Single and combined edits to a helical minibinder modelled against the thioesterase YigI

The target is the medium/long-chain acyl-CoA thioesterase YigI, and the binder is a minibinder of 94 residues.

Target sequence: MSDGSYLRSQPDEKYLIRDETGTQTLIGYVVDVSDGVHGRCYLDVGPQHTNRHNVLHGGVATCMLDNACGCTGSLTVDPSGRAPFLTVSMTTHFIAPGRPGRVWATGTVKGGGRSILYIDAVLEHEDGTVIATSTGVFKRVPQEKLT

Starting design: NEEVEFLRDALARRHRYFLRVLERLRASTDPAERRELRKAARHTRRAMRVVLRMLNAETGVFDPELEEEEEDLNSDNENEDFEASAEYFRRALQ

Here is the predicted structure of the unmutated complex.
């Protein structure tokens, strides 16, 4: 019998964006657009992501939060999740240490208009334990420049 | 057509989320929560309009009112008719 636990842990590949940018390849996070409204990304935290105390590096956590926000903004104008958004500002609060294993960052639109979106995000372990939160302001690049 | 299927799926996923937001809105008595749910509904409705415009372009449907419609994302109108929107997009998915 195949390993059913392995299959249950697999994300739905048709909604995943892998290795699209050098930053994504370097860090190893995966973007997940399966929700359709909330942009998400996950990272399997390993030794390459931790600081000298085996805790998820704050810069990596911030990168994941930023990407979840950009994806969330993208989904408001592009169902593929690939429309570029620029980070104008972002504030991160680190709540608890990130530990090895899979972590998820999820974005939520809080307000804005056509050009500027206010997007919050949360980074958490799979059990729902919050590692960090962010608030930010993101700017849309016009749609006609994306082909 | 693969692109049409993709766009219909994208619209359907947003519509399901929109309906969940409306369900929570109907159940809520907390004014602060209701305000946040109305914001979520307006942002989701805008996203559904974007997808439907793309779908209409791909299938040759032209709806000038949809093309020009803008969402007031900062509105705080308690009486906004999200139920009419839910029905409109349900029909578009038929």
């Amino acid at each position: 019998m195949s390993d059913g636990s392995y299959l249950r842990s697999q994300p739905d590949e048709k909604y995943l964006i892998r290795d699209e940018t050098g930053t994504q390849t370097l860090i190893g996070y995966v973007v997940d657009v399966s929700d359709g409204v909330h942009g998400r990304c996950y990272l399997d935290v390993g030794p390459q992501h931790t600081n000298r105390h085996n805790v998820l590096h704050g810069g990596v956590a911030t990168c994941m939060l930023d990407n979840a926000c950009g994806c969330t903004g993208s989904l408001t104008v592009d169902p593929s999740g690939r429309a570029p958004f620029l980070t104008v500002s972002m504030t991160t609060h680190f709540i608890a240490p990130g530990r090895p294993g899979r972590v998820w960052a999820t974005g939520t639109v809080k307000g804005g208009g056509r050009s500027i979106l206010y997007i919050d995000a949360v980074l958490e372990h799979e059990d729902g334990t919050v590692i960090a939160t962010s608030t930010g302001v993101f700017k849309r690049v016009p749609q006609e420049k994306l082909t | 057509n693969e692109e049409v299927e993709f766009l219909r799926d994208a619209l359907a996923r947003r519509h399901r989320y929109f309906l969940r937001v409306l369900e929570r809105l109907r159940a809520s008595t907390d004014p602060a929560e209701r305000r946040e749910l109305r914001k979520a509904a307006r942002h989701t409705r805008r996203a559904m309009r974007v997808v439907l415009r793309m779908l209409n372009a791909e299938t040759g449907v032209f709806d000038p009112e949809l093309e020009e419609e803008e969402e007031d994302l900062n509105s705080d109108n308690e009486n906004e008719d999200f139920e009419a929107s839910a029905e409109y997009f349900r029909r578009a998915l038929q």

Every structure, contact and binding effect described here was computed, and none was measured.

The first variant carried two edits to the starting design, which was the first incumbent: Phe6→Leu in helix 1 and Asn74→Asp in a loop. Phe6 had lain against the target's Pro79 and Ser80, while Asn74 made only slight contact with the target's Gly112. The pair was disfavored by the calculation, and the incumbent stayed. Neither new side chain was placed reliably, so the contacts do not explain the result. Leucine keeps the nonpolar character of Phe6 but loses its aromatic ring, which may have mattered.

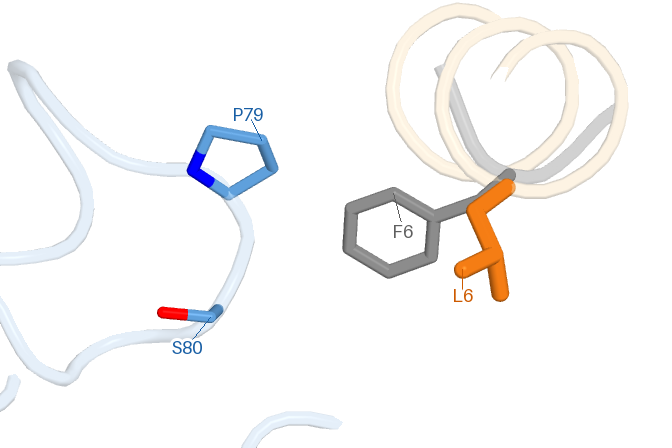
Close-up of the binder edit Phe6→Leu, with the old side chain in gray, the new one in orange and the target's Pro79 and Ser80 in blue. Dashes in these pictures mark polar contacts in a single prediction; the description keeps to bonds found in a majority of the models.

The next variant combined Arg14→Glu in helix 1 with Val51→Ile in helix 2. Arg14 hydrogen-bonded to the backbone of the target's Gly36 and Leu75 and lay against Gly36 and Pro79; Val51 also touched Pro79. By the model, this variant was far less likely to bind, and the incumbent was kept. No dependable contacts were predicted for either new residue. Reversing the charge at position 14 probably cost the arginine's hydrogen bonds, though the share due to Ile51 is unknown.

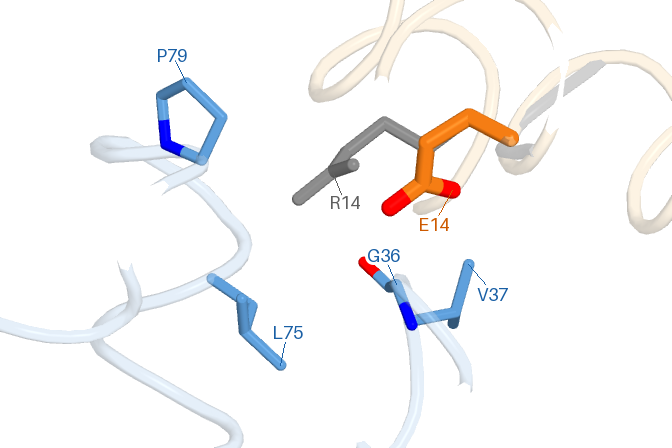
Close-up of Arg14→Glu, laid onto the earlier design's pose, with the target's Gly36, Val37, Leu75 and Pro79.

Three edits followed together: Arg14→Tyr, His43→Tyr in helix 2 and Glu70→Asp in a loop. Arg14 had the contacts just described, His43 lay on the target's Val109 and Gly111, and Glu70 formed a salt bridge with the target's Arg114. The calculation strongly disfavored the variant, which was set aside. The new contacts could not be resolved. Tyrosine lacks arginine's positive charge, a plausible part of the loss, but the three effects cannot be separated.

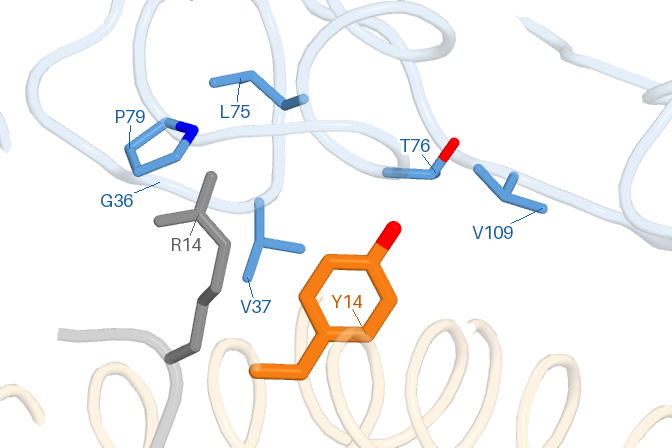
Close-up of Arg14→Tyr, with the target's Gly36, Val37, Leu75, Thr76, Pro79 and Val109.

Arg14→Tyr was then paired with Arg46→His in helix 2. Arg46 sat near the target's Arg140, a proximity of like charges. This variant too was much less likely to bind, by the model, and the incumbent remained. Its interface was not predicted clearly enough to read. Easing the charge clash at position 46 evidently did not rescue the pair, and the loss of charge at position 14 may again have contributed.

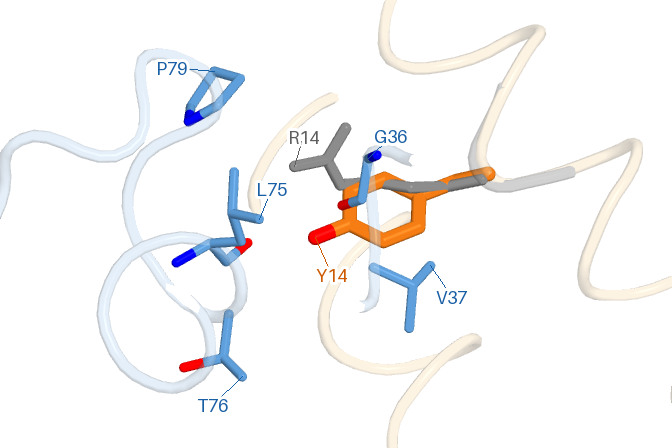
Close-up of Arg14→Tyr, laid onto the earlier design's pose, with the target's Gly36, Val37, Leu75, Thr76 and Pro79.

Another variant brought together Leu7→Glu and Ala10→Thr in helix 1 and Glu36→Lys in helix 2. Leu7 made a marginal contact with the target's Pro79, Ala10 rested on the same proline, and Glu36 formed a salt bridge with the target's Lys110. The calculation disfavored the combination by a wide margin, so it was not carried forward. No reliable new contacts emerged. Lys36 would place like charges near each other where opposite charges had met, a likely but unisolated cost.

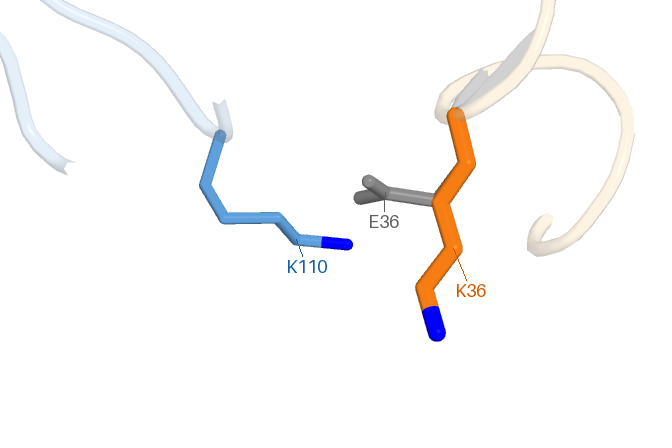
Close-up of Glu36→Lys, laid onto the earlier design's pose, with the target's Lys110.

Arg13→Lys in helix 1 and Arg46→Tyr in helix 2 were tried next. Arg13 lay on the target's Tyr15 and hydrogen-bonded to the backbone of Val33 and Ser34; Arg46 still faced Arg140 of the target. By the model, the variant was far less likely to bind, leaving the incumbent in place. The predicted placement was too uncertain to show what replaced these contacts. Lysine preserves the charge at position 13, so charge alone does not account for the result.

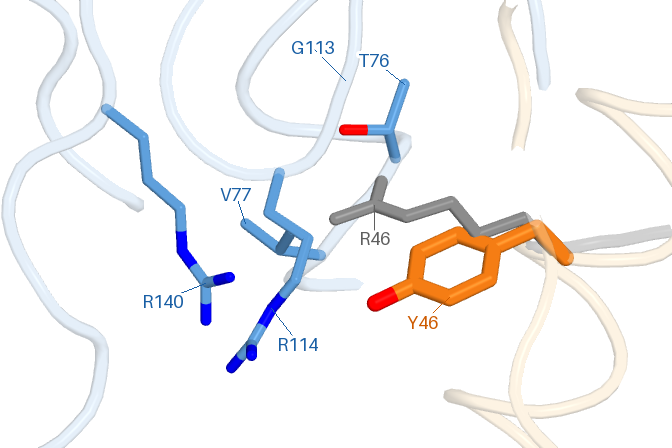
Close-up of Arg46→Tyr, laid onto the earlier design's pose, with the target's Thr76, Val77, Gly113, Arg114 and Arg140.

The following variant held Asp9→Met in helix 1 and Val50→Gln in helix 2. Asp9 hydrogen-bonded to the target's Tyr15, and Val50 touched the target's Val77. The pair was heavily disfavored by the calculation, and the incumbent stood. Neither replacement had a trustworthy position. One edit removed a charged partner for Tyr15 and the other put a polar group beside a nonpolar valine; either could have hurt.

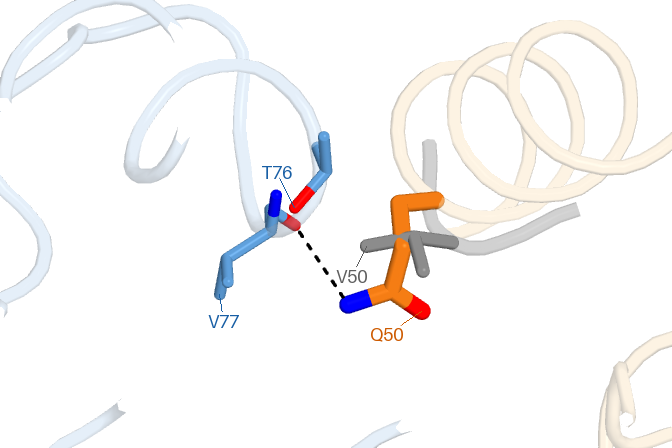
Close-up of Val50→Gln, with the target's Thr76 and Val77.

Arg24→Ala in helix 1 was combined with His43→Asn in helix 2. Arg24 had no steady contact with the target, whereas His43 lay on the target's Val109 and Gly111. This variant was more likely to bind, by the model, and became the incumbent. Asn43 kept the contact with Val109 but not Gly111. Elsewhere, the binder's Lys39 and Arg46 gained hydrogen bonds to the backbone of the target's Lys110 and Gly113, respectively, and Arg46 no longer crowded Arg140. That relief of like charges may have helped, but neither edit can be credited alone.

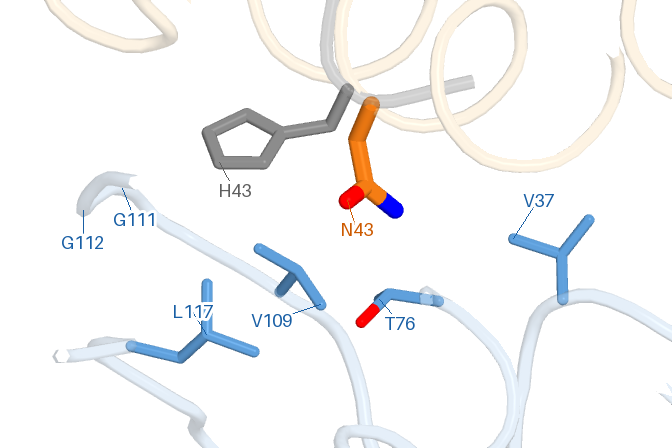
Close-up of His43→Asn, with the target's Val37, Thr76, Val109, Gly111, Gly112 and Leu117.

On this new incumbent, two neighboring loop edits were made, Leu73→Ser and Asn74→Tyr. Leu73 lay against the target's Gly111 and Gly112, which Asn74 only grazed. The calculation put the variant far behind, and it was dropped. Its contacts could not be assigned with confidence. Serine offers less nonpolar surface than leucine, one possible cause, although the tyrosine's effect is mixed in.

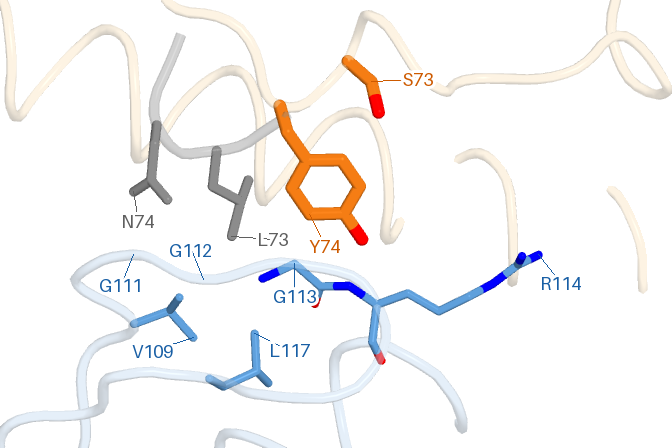
Close-up of Asn74→Tyr and Leu73→Ser, laid onto the earlier design's pose, with the target's Val109, Gly111, Gly112, Gly113, Arg114 and Leu117.

A single edit in helix 2 came next, Ala47→Leu. Ala47 made only light contact with the target's Leu75 and Thr76. By the model, the variant was much less likely to bind, and the incumbent was retained. The new leucine had no dependable placement, and the contacts give no reason for so large a drop.

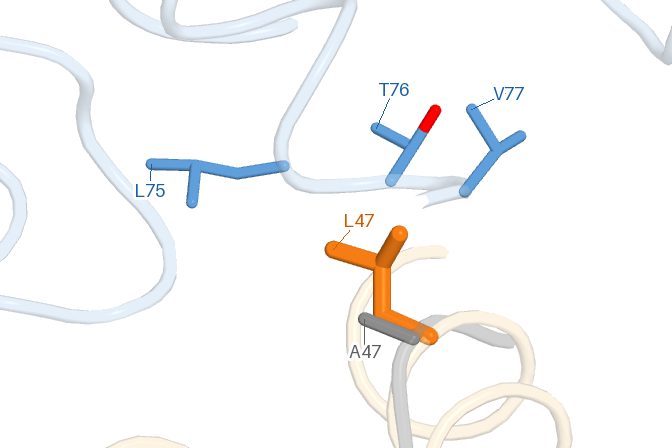
Close-up of Ala47→Leu, laid onto the earlier design's pose, with the target's Leu75, Thr76 and Val77.

Arg13→Leu, Glu70→Asp and Leu73→Ile were then tested as a set. Arg13 touched the target's Tyr15 and Ser34 and hydrogen-bonded to the backbone of Val33 and Ser34; Glu70 held its salt bridge with Arg114, and Leu73 its contacts with Gly111 and Gly112. The set was strongly disfavored by the calculation and went no further. No clear interface was predicted. Leucine cannot replace arginine's charge or side-chain hydrogen bonds, a probable contributor among the three edits.

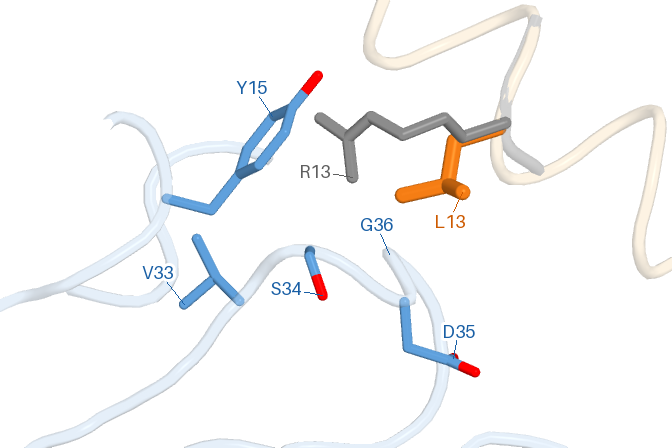
Close-up of Arg13→Leu, laid onto the earlier design's pose, with the target's Tyr15, Val33, Ser34, Asp35 and Gly36.

The next variant joined Lys39→Arg and Ala40→Glu in helix 2 with Leu73→Ile in the loop. Lys39 hydrogen-bonded to the backbone of the target's Lys110, Ala40 had no steady contact, and Leu73 lay on Gly111 and Gly112. The calculation favored this variant, which became the incumbent. Arg39 lay against Lys110 despite their like charges, Glu40 hydrogen-bonded to the target's His38, and Ile73 kept both glycine contacts. Asn43 also gained a hydrogen bond to the backbone of Val109. The new polar partner for His38 may have helped, but the edits were not separated.

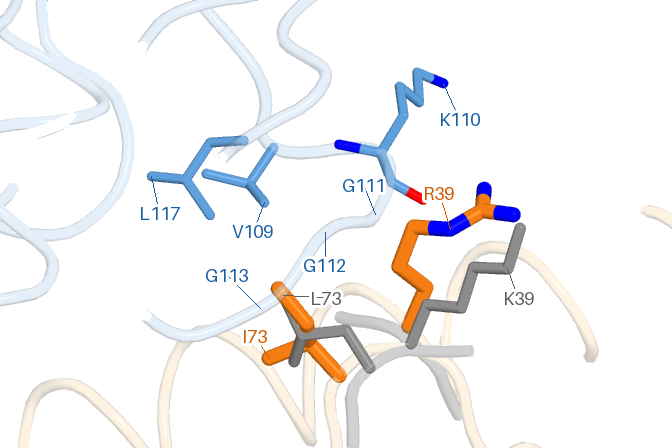
Close-up of Leu73→Ile and Lys39→Arg, with the target's Val109, Lys110, Gly111, Gly112, Gly113 and Leu117.

Asn43→Asp was examined alone. In the incumbent, Asn43 hydrogen-bonded to the backbone of the target's Val109. The variant was less likely to bind, by the model, so the incumbent did not change. Asp43 lost that bond and only brushed the target's Val37. A new salt bridge between the binder's Arg13 and the target's Asp12 did not compensate. The added negative charge probably suits this largely nonpolar spot poorly.

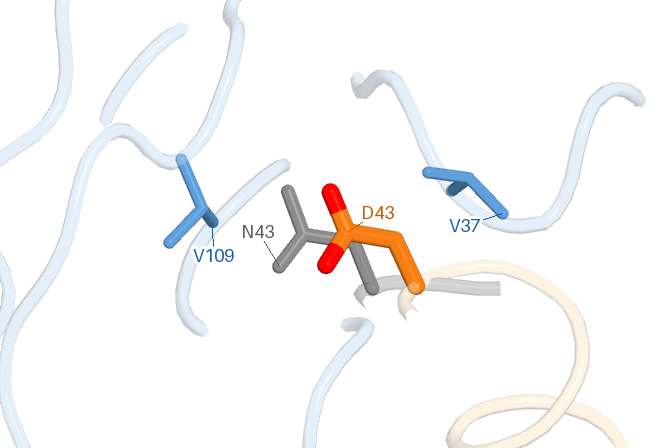
Close-up of Asn43→Asp, with the target's Val37 and Val109.

Two helix 2 positions changed in the following variant, Arg39→Tyr and Thr44→Lys. Arg39 lay along the target's Lys110, and Thr44 touched the target's Val37. The pair fared far worse in the calculation and was discarded. Neither new side chain could be located reliably. Placing a charged lysine near Val37 is a plausible liability, but the tyrosine may share the blame.

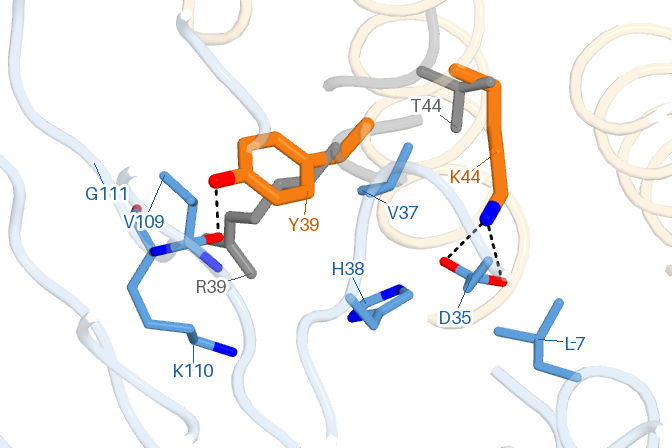
Close-up of Arg39→Tyr and Thr44→Lys, with the target's Leu7, Asp35, Val37, His38, Val109, Lys110 and Gly111.

Arg39→Glu was next paired with Ile73→Ser. Arg39 sat beside the like-charged Lys110, and Ile73 covered the target's Gly111 and Gly112. The variant was disfavored by the calculation, and the incumbent held. Glu39 did form a salt bridge with Lys110, but Ser73 had no steady contact, and the neighboring Asn74 lost a hydrogen bond to the backbone of Gly112. The loss of nonpolar contact in the loop may have outweighed the better charge match.

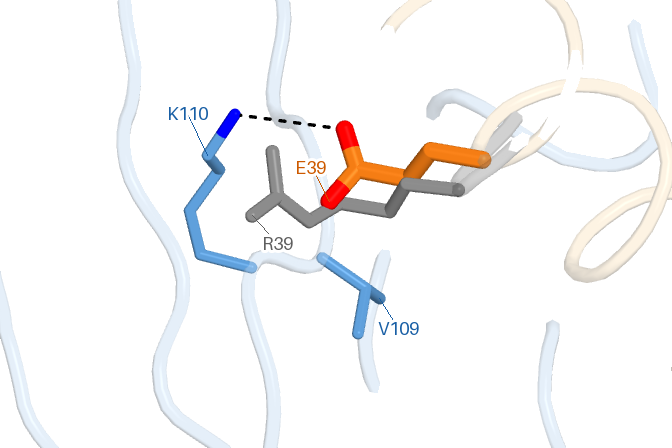
Close-up of Arg39→Glu, with the target's Val109 and Lys110.

Ala47→Leu was tried again, now on the altered background. Ala47 here made slight contact with the target's Gly36 and Val37. The edit was more likely to bind, by the model, and the variant became the incumbent. Leu47 lay on Val37, Leu75 and Thr76, and Ile73 reached Val109, although Asn43 lost its backbone hydrogen bond there. The larger nonpolar side chain probably helped by covering more of the target. Why the same edit failed on the earlier background is not evident from the contacts.

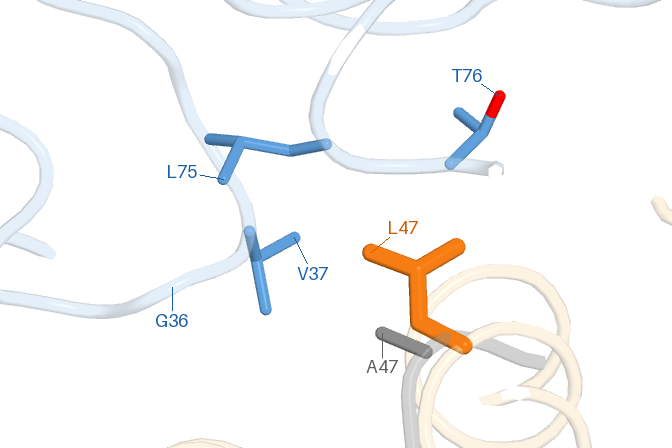
Close-up of Ala47→Leu, with the target's Gly36, Val37, Leu75 and Thr76.

Ala10→Val in helix 1 was combined with Val50→Leu in helix 2. Ala10 lay on the target's Pro79, and Val50 on the target's Val77. The calculation favored the pair, and it replaced the incumbent. Val10 and Leu50 kept the same partners, while Asp9 gained a salt bridge with the target's Lys14. Larger nonpolar side chains at nonpolar contacts are a reasonable explanation, with the credit shared between them.

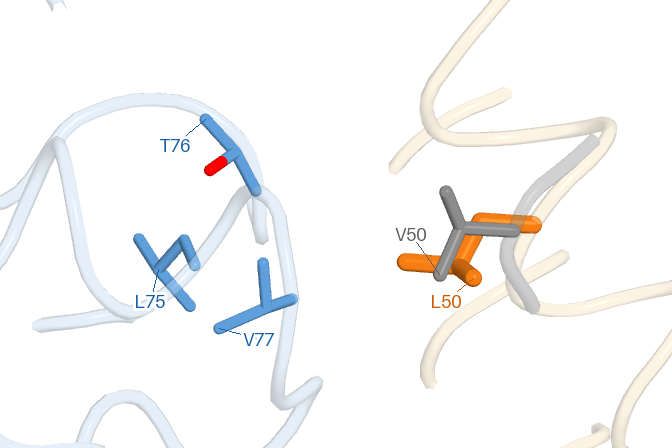
Close-up of Val50→Leu, with the target's Leu75, Thr76 and Val77.

This last variant was the best design overall and, by the model, far more likely to bind than the starting design.

Final design: NEEVEFLRDVLARRHRYFLRVLEALRASTDPAERRELRREARNTRRLMRLVLRMLNAETGVFDPELEEEEEDINSDNENEDFEASAEYFRRALQ

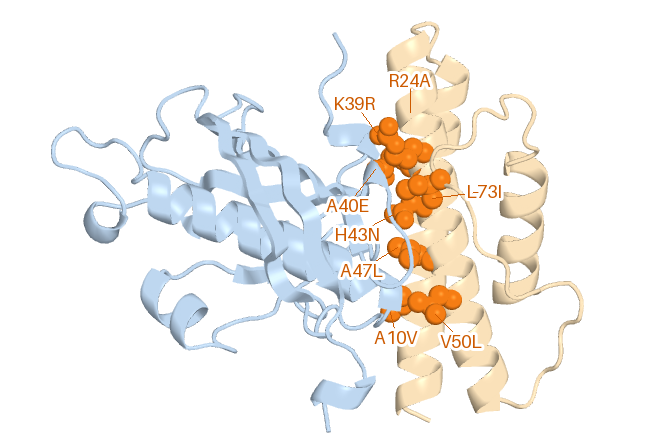
The whole final complex, with the target in pale blue, the binder in pale orange and the side chains that differ from the start as orange spheres.

Taken together, the predictions favor a binder whose two helices present nonpolar side chains to the target's Pro79, Val37, Leu75, Thr76 and Val77. Phe6, Val10, Val51 and Met54 meet Pro79; Leu47 and Leu50 serve the rest, with the small Thr44 against Val37. In the loop, a branched nonpolar residue at position 73 suits Val109 and Gly111, and both variants with serine there did worse, though always alongside another edit. Around this core, the predictions favor matched polar contacts: Asp9 with Lys14 and Tyr15, Arg13 with Asp12 and the backbone of Ser34, Arg14 with the backbone of Gly36 and Leu75, and Glu40 with His38. Every replacement tried at Arg13 or Arg14 accompanied a large predicted loss, but never alone. Asn43 is better kept uncharged, since aspartate there did worse by itself. Polar or charged residues facing the nonpolar patch are best avoided, as are exchanges of the helix 1 arginines. A charge match with Lys110 is no guarantee of improvement, and an edit that fails on one background, as Ala47→Leu did, may merit another trial on a later one.